Changing a minibinder against a flavobacterial formyltransferase

A leucine set on a helix among acidic side chains stands out in this site on phosphoribosylglycinamide formyltransferase from Flavobacteriia. Beside it runs a strand with backbone groups available for pairing, and beyond that lie more aspartates and glutamates. All structures and binding effects described here are computed, and none is measured.

Target sequence: MKIAVFVSGGGTNLQNIIDAVEEGTLPNVEISMVMADRDCYAIERSLDKDIRTYVLDRKTFSEDAEHNLEGEEIDLIVLAGFLTILTPEFTSKWGSKMINIHPALLPKFGGKGMYGAKVHQAVLEAGEKTSGATVHYVTAGVDEGQIICQGTFEIEAGDEVADLQRKVAEVESKIYIQAIKQISEA

Starting binder, 65 residues: MRMRTLEEVLELKRRGIKPYPKGDEERFERILEEGLKIYERLKDKKNYTMFISEDGRKVKFEKRR

Computed backbone of the complex, before any changes:
Amino acid sequence: MKIAVFVSGGGTNLQNIIDAVEEGTLPNVEISMVMADRDCYAIERSLDKDIRTYVLDRKTFSEDAEHNLEGEEIDLIVLAGFLTILTPEFTSKWGSKMINIHPALLPKFGGKGMYGAKVHQAVLEAGEKTSGATVHYVTAGVDEGQIICQGTFEIEAGDEVADLQRKVAEVESKIYIQAIKQISEA
Amino acid sequence: MRMRTLEEVLELKRRGIKPYPKGDEERFERILEEGLKIYERLKDKKNYTMFISEDGRKVKFEKRR
């Protein structure tokens, strides 16, 4: 299964996927290319592993990404900390072959502006007793696609944003690999 | 749009030839500057070829053969 990975940031989930491929946990997966919408640390992660890497203008990202995908036989697009809004045309074409991971238990704490520390701040302010991460297919609605899987953790007394960031990263590292593996074996 | 290597772009500039279509100068120079910053951070940049699209919409990095 050939995948393309879209990134905007530190690339922690990209690195988790790279490591899983190298370890043999994803034996049927090849990372064909990485596309960034800006200069970000994820670029160094992909290049350190000799993965073909693009940096695309955000304004025309969907068009240029589509052009890069033509003839490459990409089976799955994996969003890994990707922040640019894809066009309806792109998501219509790729929606059944494109997945994202969100650091909350969707449908709660999703939607526009809900990324990074803001998600964890909202979870704590709401007084939630559990949180987690959600892997889902991507549609035109932000964080509204069909859920593939979720992982949970307990929020402990005194937990702060940094604690939730650590706990969710641990959950993400497991469930994203699990989801990609299940798709690769279907 | 056509992709050129960084070496090709620099050669054109050295000869006083604009490496982009009329009207694309600002976008091209911005993505070139961005790509160069990334390229200079690479540990073994000699192992990579940097490509820039003519219209300044994309930069590509590939392992050099």
């Amino acid at each position: 299964m050939k995948i393309a990975v879209f990134v905007s940031g530190g690339g922690t989930n990209l690195q988790n996927i790279i490591d899983a491929v190298e370890e043999g946990t994803l034996p049927n997966v090849e990372i064909s290319m990485v596309m960034a919408d800006r200069d970000c640390y994820a670029i160094e992660r992909s290049l350190d592993k000799d993965i073909r890497t693009y940096v695309l203008d955000r304004k025309t990202f969907s068009e240029d990404a589509e052009h890069n995908l033509e003839g490459e036989e990409i089976d799955l697009i994996v969003l890994a900390g990707f922040l640019t809004i894809l066009t309806p045309e792109f998501t219509s074409k790729w929606g059944s072959k494109m997945i994202n991971i969100h650091p909350a238990l969707l449908p709660k704490f999703g939607g526009k502006g809900m990324y990074g520390a803001k998600v964890h701040q909202a979870v704590l302010e709401a007084g939630e007793k559990t949180s987690g991460a959600t892997v889902h297919y991507v549609t035109a609605g932000v964080d509204e696609g069909q859920i593939i899987c979720q992982g949970t953790f307990e929020i402990e007394a005194g937990d702060e944003v940094a604690d939730l960031q650590r706990k969710v990263a641990e959950v993400e590292s497991k469930i994203y690999i699990q989801a990609i593996k299940q798709i690769s074996e279907a | 749009m056509r992709m050129r290597t960084l070496e090709e772009v620099l050669e054109l500039k050295r000869r006083g030839i604009k490496p982009y279509p009329k009207g694309d100068e600002e976008r091209f120079e911005r993505i070139l500057e961005e790509g160069l910053k990334i390229y200079e951070r690479l540990k073994d940049k000699k192992n990579y070829t940097m490509f820039i699209s003519e219209d300044g919409r994309k930069v590509k990095f590939e392992k050099r053969r």

The binder lays its third strand along the target's strand, pairing binder V59 with target V55 and binder F61 with target T53. Binder L42, Y48 and F61 gather around the leucine, target L47, while arginines from the binder's second helix and a loop reach the acidic residues. Each candidate is compared with its parent, the best design so far.

The first candidate carries R57→N, in the loop before the third strand, and is far less likely to bind, by the model. The parent's arginine forms salt bridges with target E63 and D64, a hydrogen bond with target T60 and a backbone bond with target D57. The candidate cannot be placed reliably on the target, plausibly because asparagine has neither the charge nor the reach for those bridges.

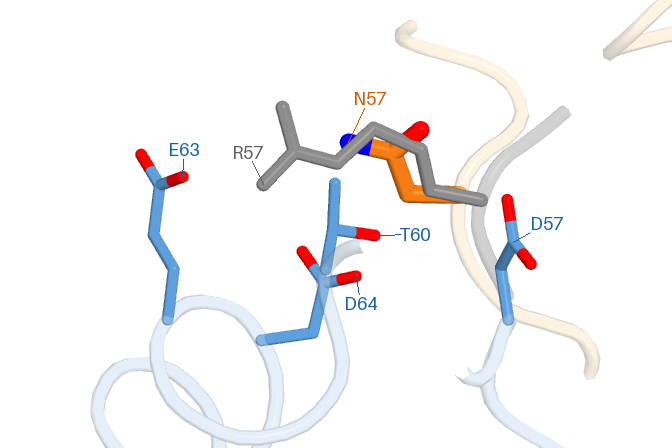
Binder R57→N, with the old side chain gray, the new one orange and target D57, T60, E63 and D64 blue. Only one of the repeated predictions is pictured each time, with dashes for its possible hydrogen bonds; the text goes by what most predictions agree on, which may be fewer bonds.

V59→Y, in the third strand, gives a large predicted loss. Tyrosine keeps the backbone bond to target V55 and adds packing against it, and binder R27 gains a salt bridge to target D57. However, binder R57 loses its backbone bond to that aspartate, and binder K58 leaves target Y54. The bulky ring may disturb the fit of its neighbours.

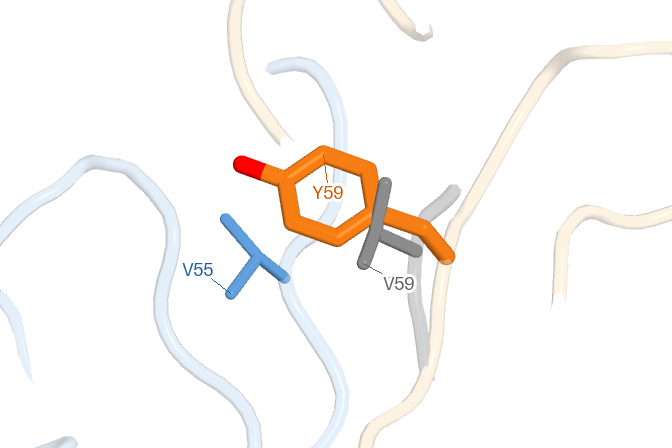
Binder V59→Y beside target V55.

Further along the strand, E62→I makes binding much less likely in the model. Glutamate lies against target R52, whereas isoleucine hardly reaches it. An acidic side chain probably suits this positively charged neighbour better than a branched hydrocarbon does, even without a salt bridge.

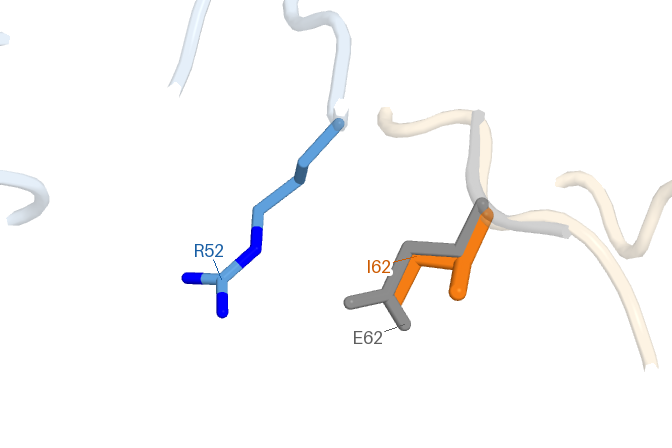
Binder E62→I beside target R52.

In the second helix, R41→F brings a large predicted loss. The arginine forms salt bridges with target D39 and E44, and with phenylalanine no dependable arrangement of the complex emerges. The likely reason is that a neutral ring supplies bulk but nothing to balance those carboxylates.

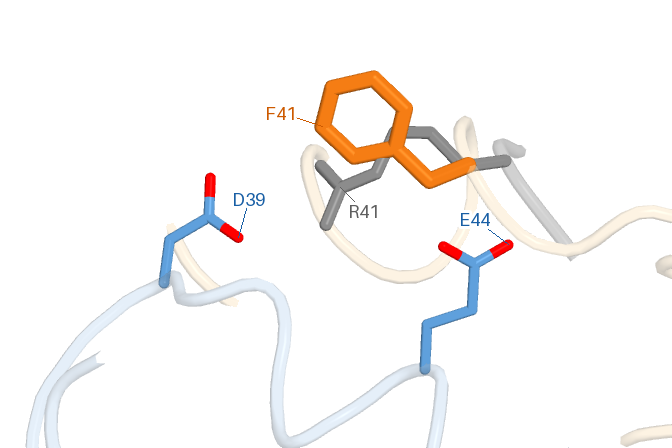
Binder R41→F with target D39 and E44.

With F61→D in the third strand, the candidate is predicted to be far less likely to bind. Phenylalanine rests against target L47 while its backbone bonds to target T53, and the aspartate version has no trustworthy modelled position. Burying a charge beside a leucine is generally costly, which may explain the result.

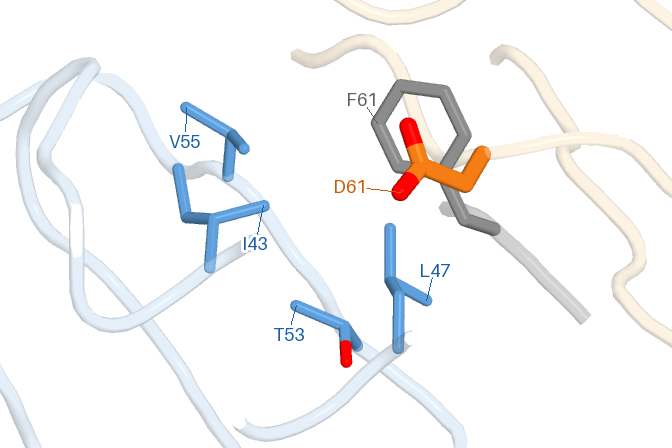
Binder F61→D, laid onto the parent's pose, with target I43, L47, T53 and V55.

Back in the loop, R57→I produces a large predicted loss. Isoleucine still touches target D64 but makes none of the arginine's salt bridges or hydrogen bonds. New bridges elsewhere, from binder K46 to target D48 and binder E62 to target R52, do not compensate. Simple contact with this acidic patch appears insufficient.

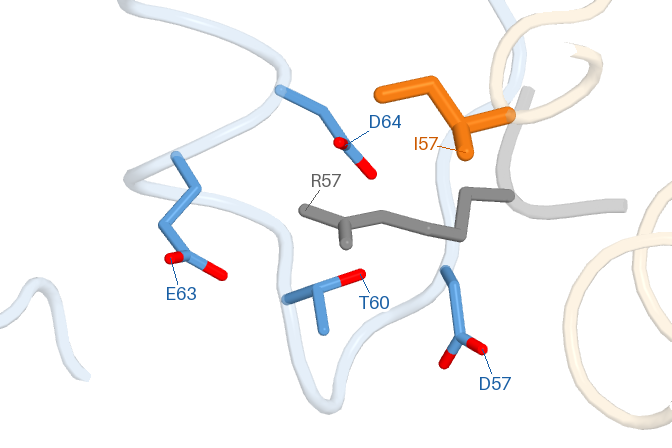
Binder R57→I with target D57, T60, E63 and D64.

E34→D shortens a side chain on the second helix and leaves the candidate less likely to bind, by the model. The glutamate only grazes target D39 and V55, and aspartate has no consistent partner. Binder E62 meanwhile gains a salt bridge to target R52. These contacts do not explain the loss.

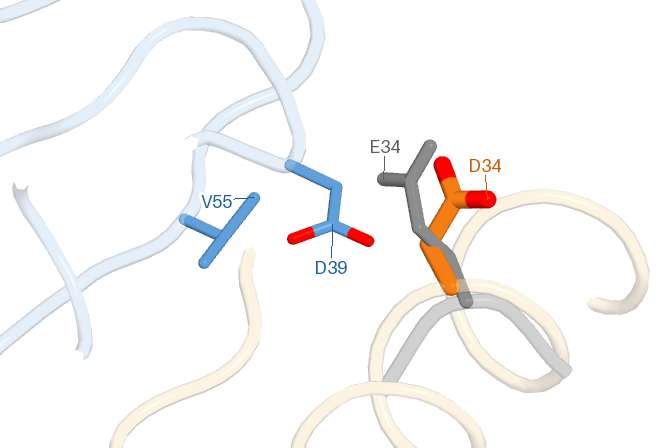
Binder E34→D near target D39 and V55.

K58→T, at the start of the third strand, gives a predicted gain. Threonine keeps the lysine's packing against target Y54 and L56 but gives up its hydrogen bonds to target H67 and N68. Elsewhere, binder R27 engages target D57 and T60, and binder E62 leaves target R52. Threonine branches close to the backbone and favours strands, so it may steady the pairing. This candidate becomes the parent.

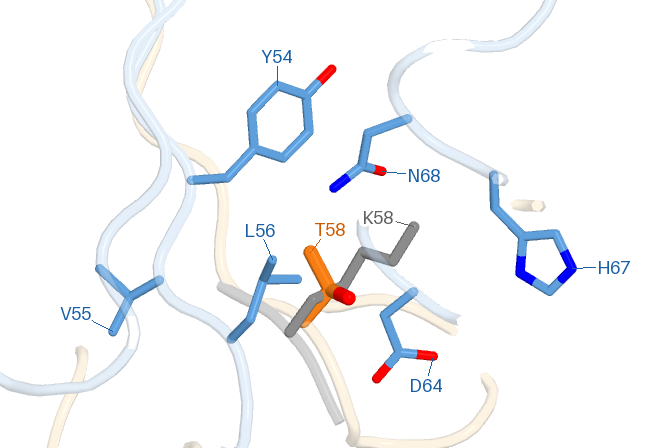
Binder K58→T with target Y54, L56, H67 and N68.

On this new parent, F61→H is a predicted loss. Histidine preserves both the contact with target L47 and the backbone bond to target T53, although binder I38 loses touch with target V55 and binder K60 with target R52. The loss is milder than with aspartate, suggesting that a smaller, more polar ring does part of phenylalanine's job.

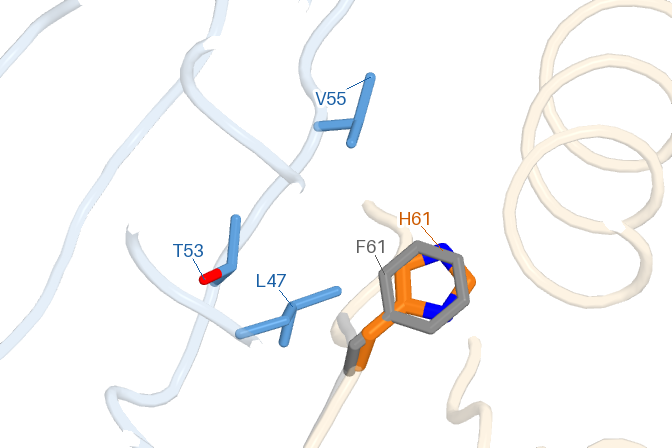
Binder F61→H with target L47, T53 and V55.

The neighbouring change K60→Y sharply lowers the modelled likelihood of binding. Lysine lies across target R52 and Y54, while tyrosine meets only the latter. Binder I31 picks up target L56, but binder R27 loses its hold on target D57 and T60. A rigid ring may fit this surface less well than a flexible, positive chain.

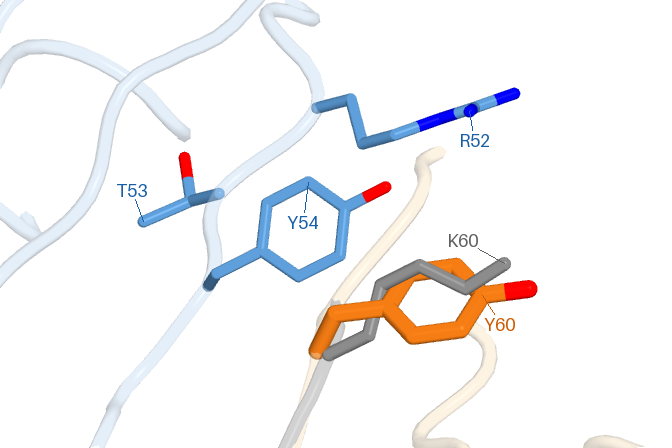
Binder K60→Y opposite target R52, T53 and Y54.

R27→N, on the second helix, leaves predicted binding about the same. Arginine makes a salt bridge with target D57 and a hydrogen bond with target T60, whereas asparagine merely brushes the aspartate. Contacts from binder E34 to target D39 and binder I38 to target V55 also lapse. A convincing salt bridge can apparently be dispensable. The parent keeps its arginine.

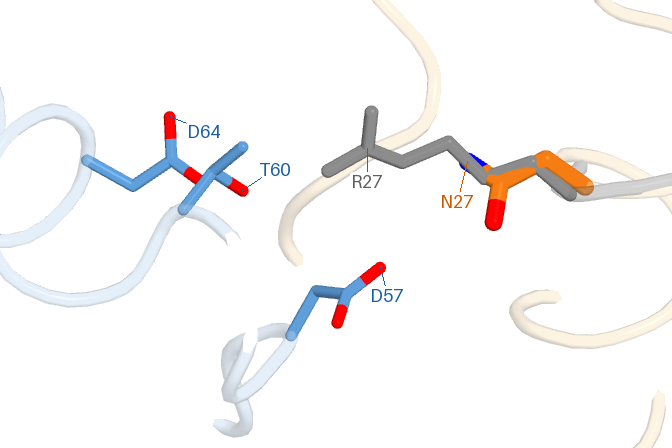
Binder R27→N with target D57, T60 and D64.

On the same helix, E34→S is neutral in the model and is not carried forward. In the current parent the glutamate rests against target D39. Serine makes only glancing contact with target D39 and V55, while binder I31 gains a contact with target D57. The glutamate seems to contribute little on balance.

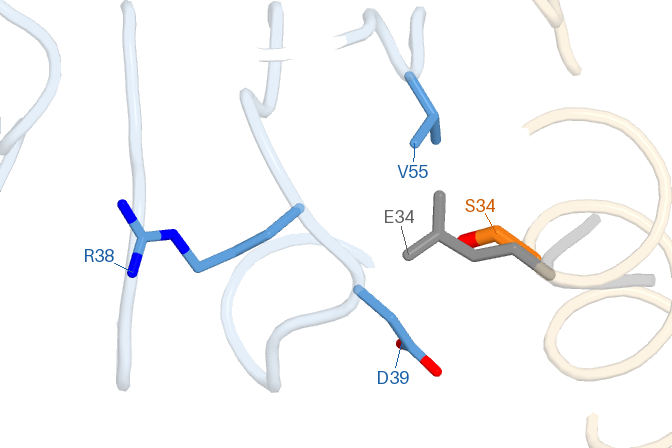
Binder E34→S near target R38, D39 and V55.

Reversing a charge on the third strand with K60→E causes a large predicted loss. Glutamate touches target R52 and Y54 just as lysine does, so the local contacts offer no explanation. Farther away, binder R27 and R57 lose contacts with target T60. One possibility is that the site's overall negative charge outweighs any attraction to target R52.

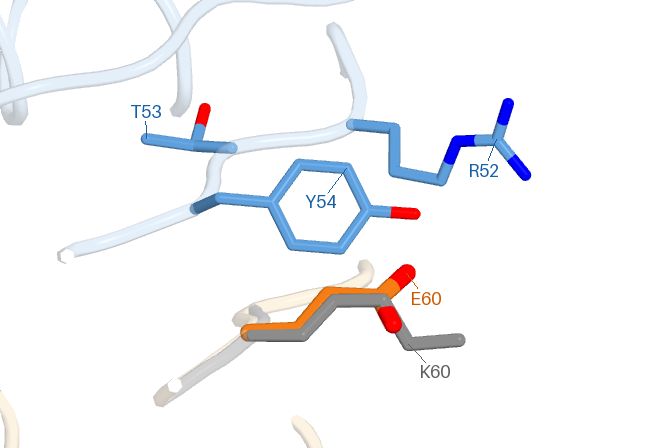
Binder K60→E opposite target R52, T53 and Y54.

The candidate with F61→Q is far less likely to bind, by the model. The ring that covers target L47 is gone, and the binder's placement becomes uncertain. Glutamine is uncharged, so charge alone is unlikely to explain the earlier aspartate result. Together with histidine, these variants point to a need for a nonpolar ring.

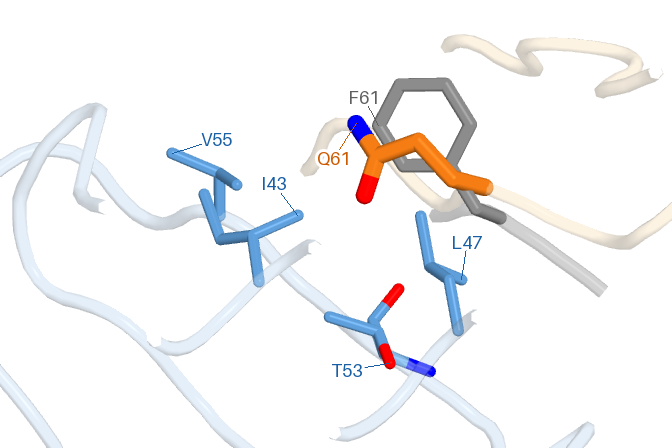
Binder F61→Q with target I43, L47, T53 and V55.

R57→Y in the loop comes out as a predicted loss. This parent's arginine lies against target T60 and bridges to target E63 and D64, while tyrosine only skims target V55, L56, D57 and D64. Amide, aliphatic and aromatic replacements all fall short, which suggests that a long, positively charged side chain matters here.

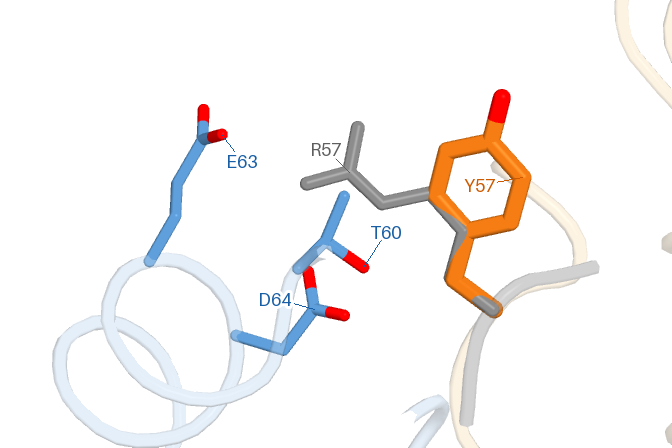
Binder R57→Y with target T60, E63 and D64.

Reversing a charge on the second helix with E34→R makes the candidate more likely to bind, by the model. Arginine keeps the contact with target D39 and adds a hydrogen bond to the backbone of target L56, although binder K60 slips off target R52. Since aspartate is a loss and serine makes no difference, the benefit probably comes from arginine's reach, hydrogen bonding and charge, beyond simple removal of an acid. This candidate, which also carries K58→T, becomes the parent.

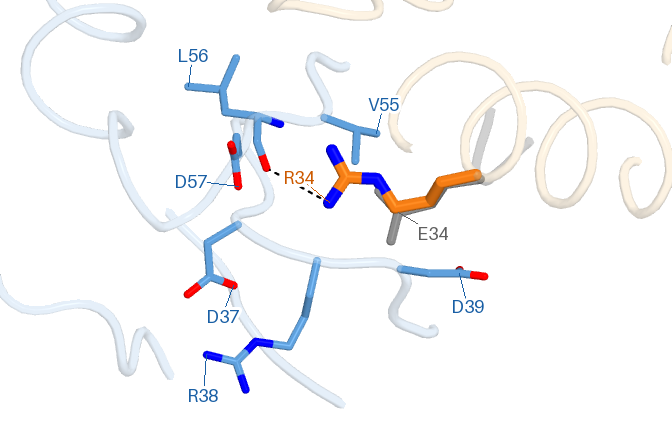
Binder E34→R with target D37, D39, V55, L56 and D57.

V59→I makes no appreciable difference to the prediction. Isoleucine holds the same backbone bond to target V55, while binder R34 loses its contact with target D39. Unlike tyrosine, isoleucine shares valine's branched, strand-favouring shape, which may be why it is tolerated. The parent retains valine.

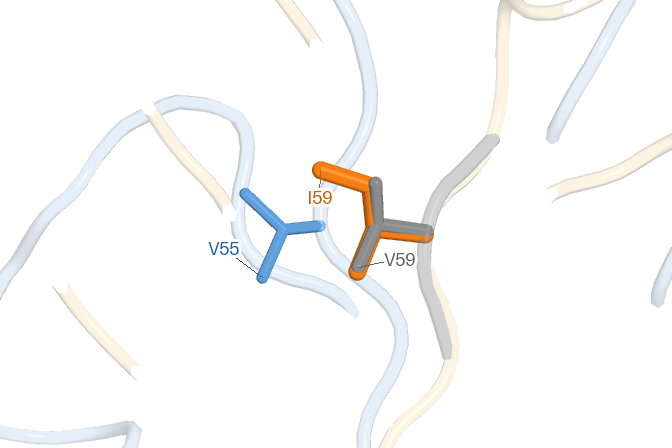
Binder V59→I beside target V55.

With Y48→I in the second strand, the candidate is about as likely to bind as its parent, by the model. Isoleucine still meets target L47 but lacks tyrosine's hydrogen bond to that residue's backbone. Binder L42 shifts from target L47 to target E44, binder K46 gains a salt bridge to target D48, and binder R34 leaves target D39. These shifts may cancel out, and the change is not kept.

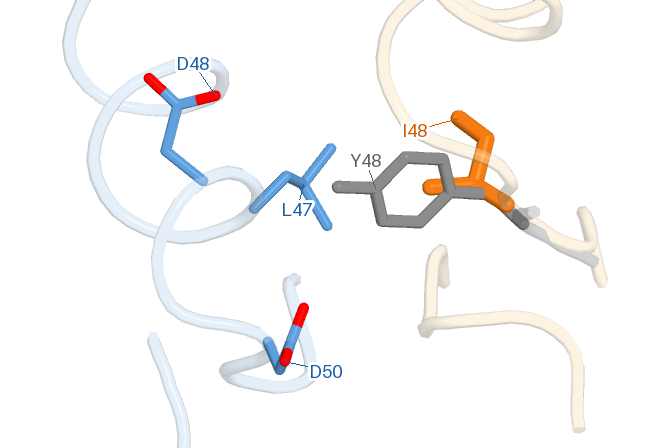
Binder Y48→I with target L47, D48 and D50.

The best design overall combines K58→T and E34→R. By the model it is far more likely to bind than the starting binder, and its interface is predicted with confidence.

Final binder: MRMRTLEEVLELKRRGIKPYPKGDEERFERILERGLKIYERLKDKKNYTMFISEDGRTVKFEKRR

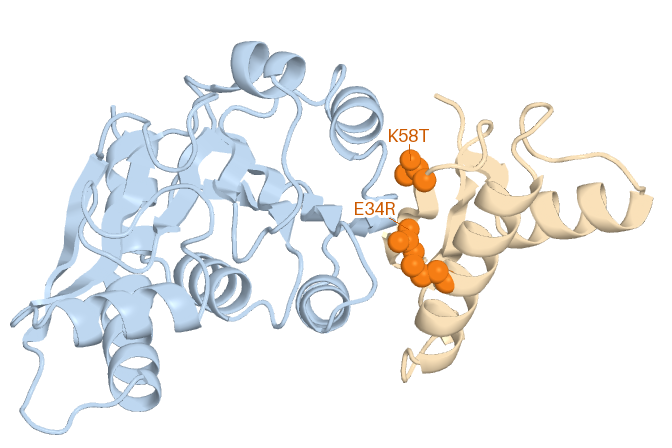
The whole final complex, with the target pale blue, the binder pale orange and the changed binder side chains R34 and T58 as orange spheres.

The predictions favour a binder that pairs a strand with target T53 and V55 and covers target L47 with phenylalanine at binder position 61. Along that binder strand, they prefer compact, branched residues at 58 and 59, namely threonine followed by valine or isoleucine, then lysine at 60 and glutamate at 62. Around the strand they favour arginines: binder R41 for target D39 and E44, binder R57 for target E63 and D64, and binder R34 for the backbone of target L56. Binder positions 27 and 48 tolerate the replacements tried.

In the binder, the predictions argue against polar residues at 61, tyrosine at 59 or 60, glutamate at 60, aspartate at 34, isoleucine at 62 and neutral replacements for R41 or R57. They favour a closely fitting strand with a nonpolar anchor, flanked by long, positive side chains where the target's acids are within reach.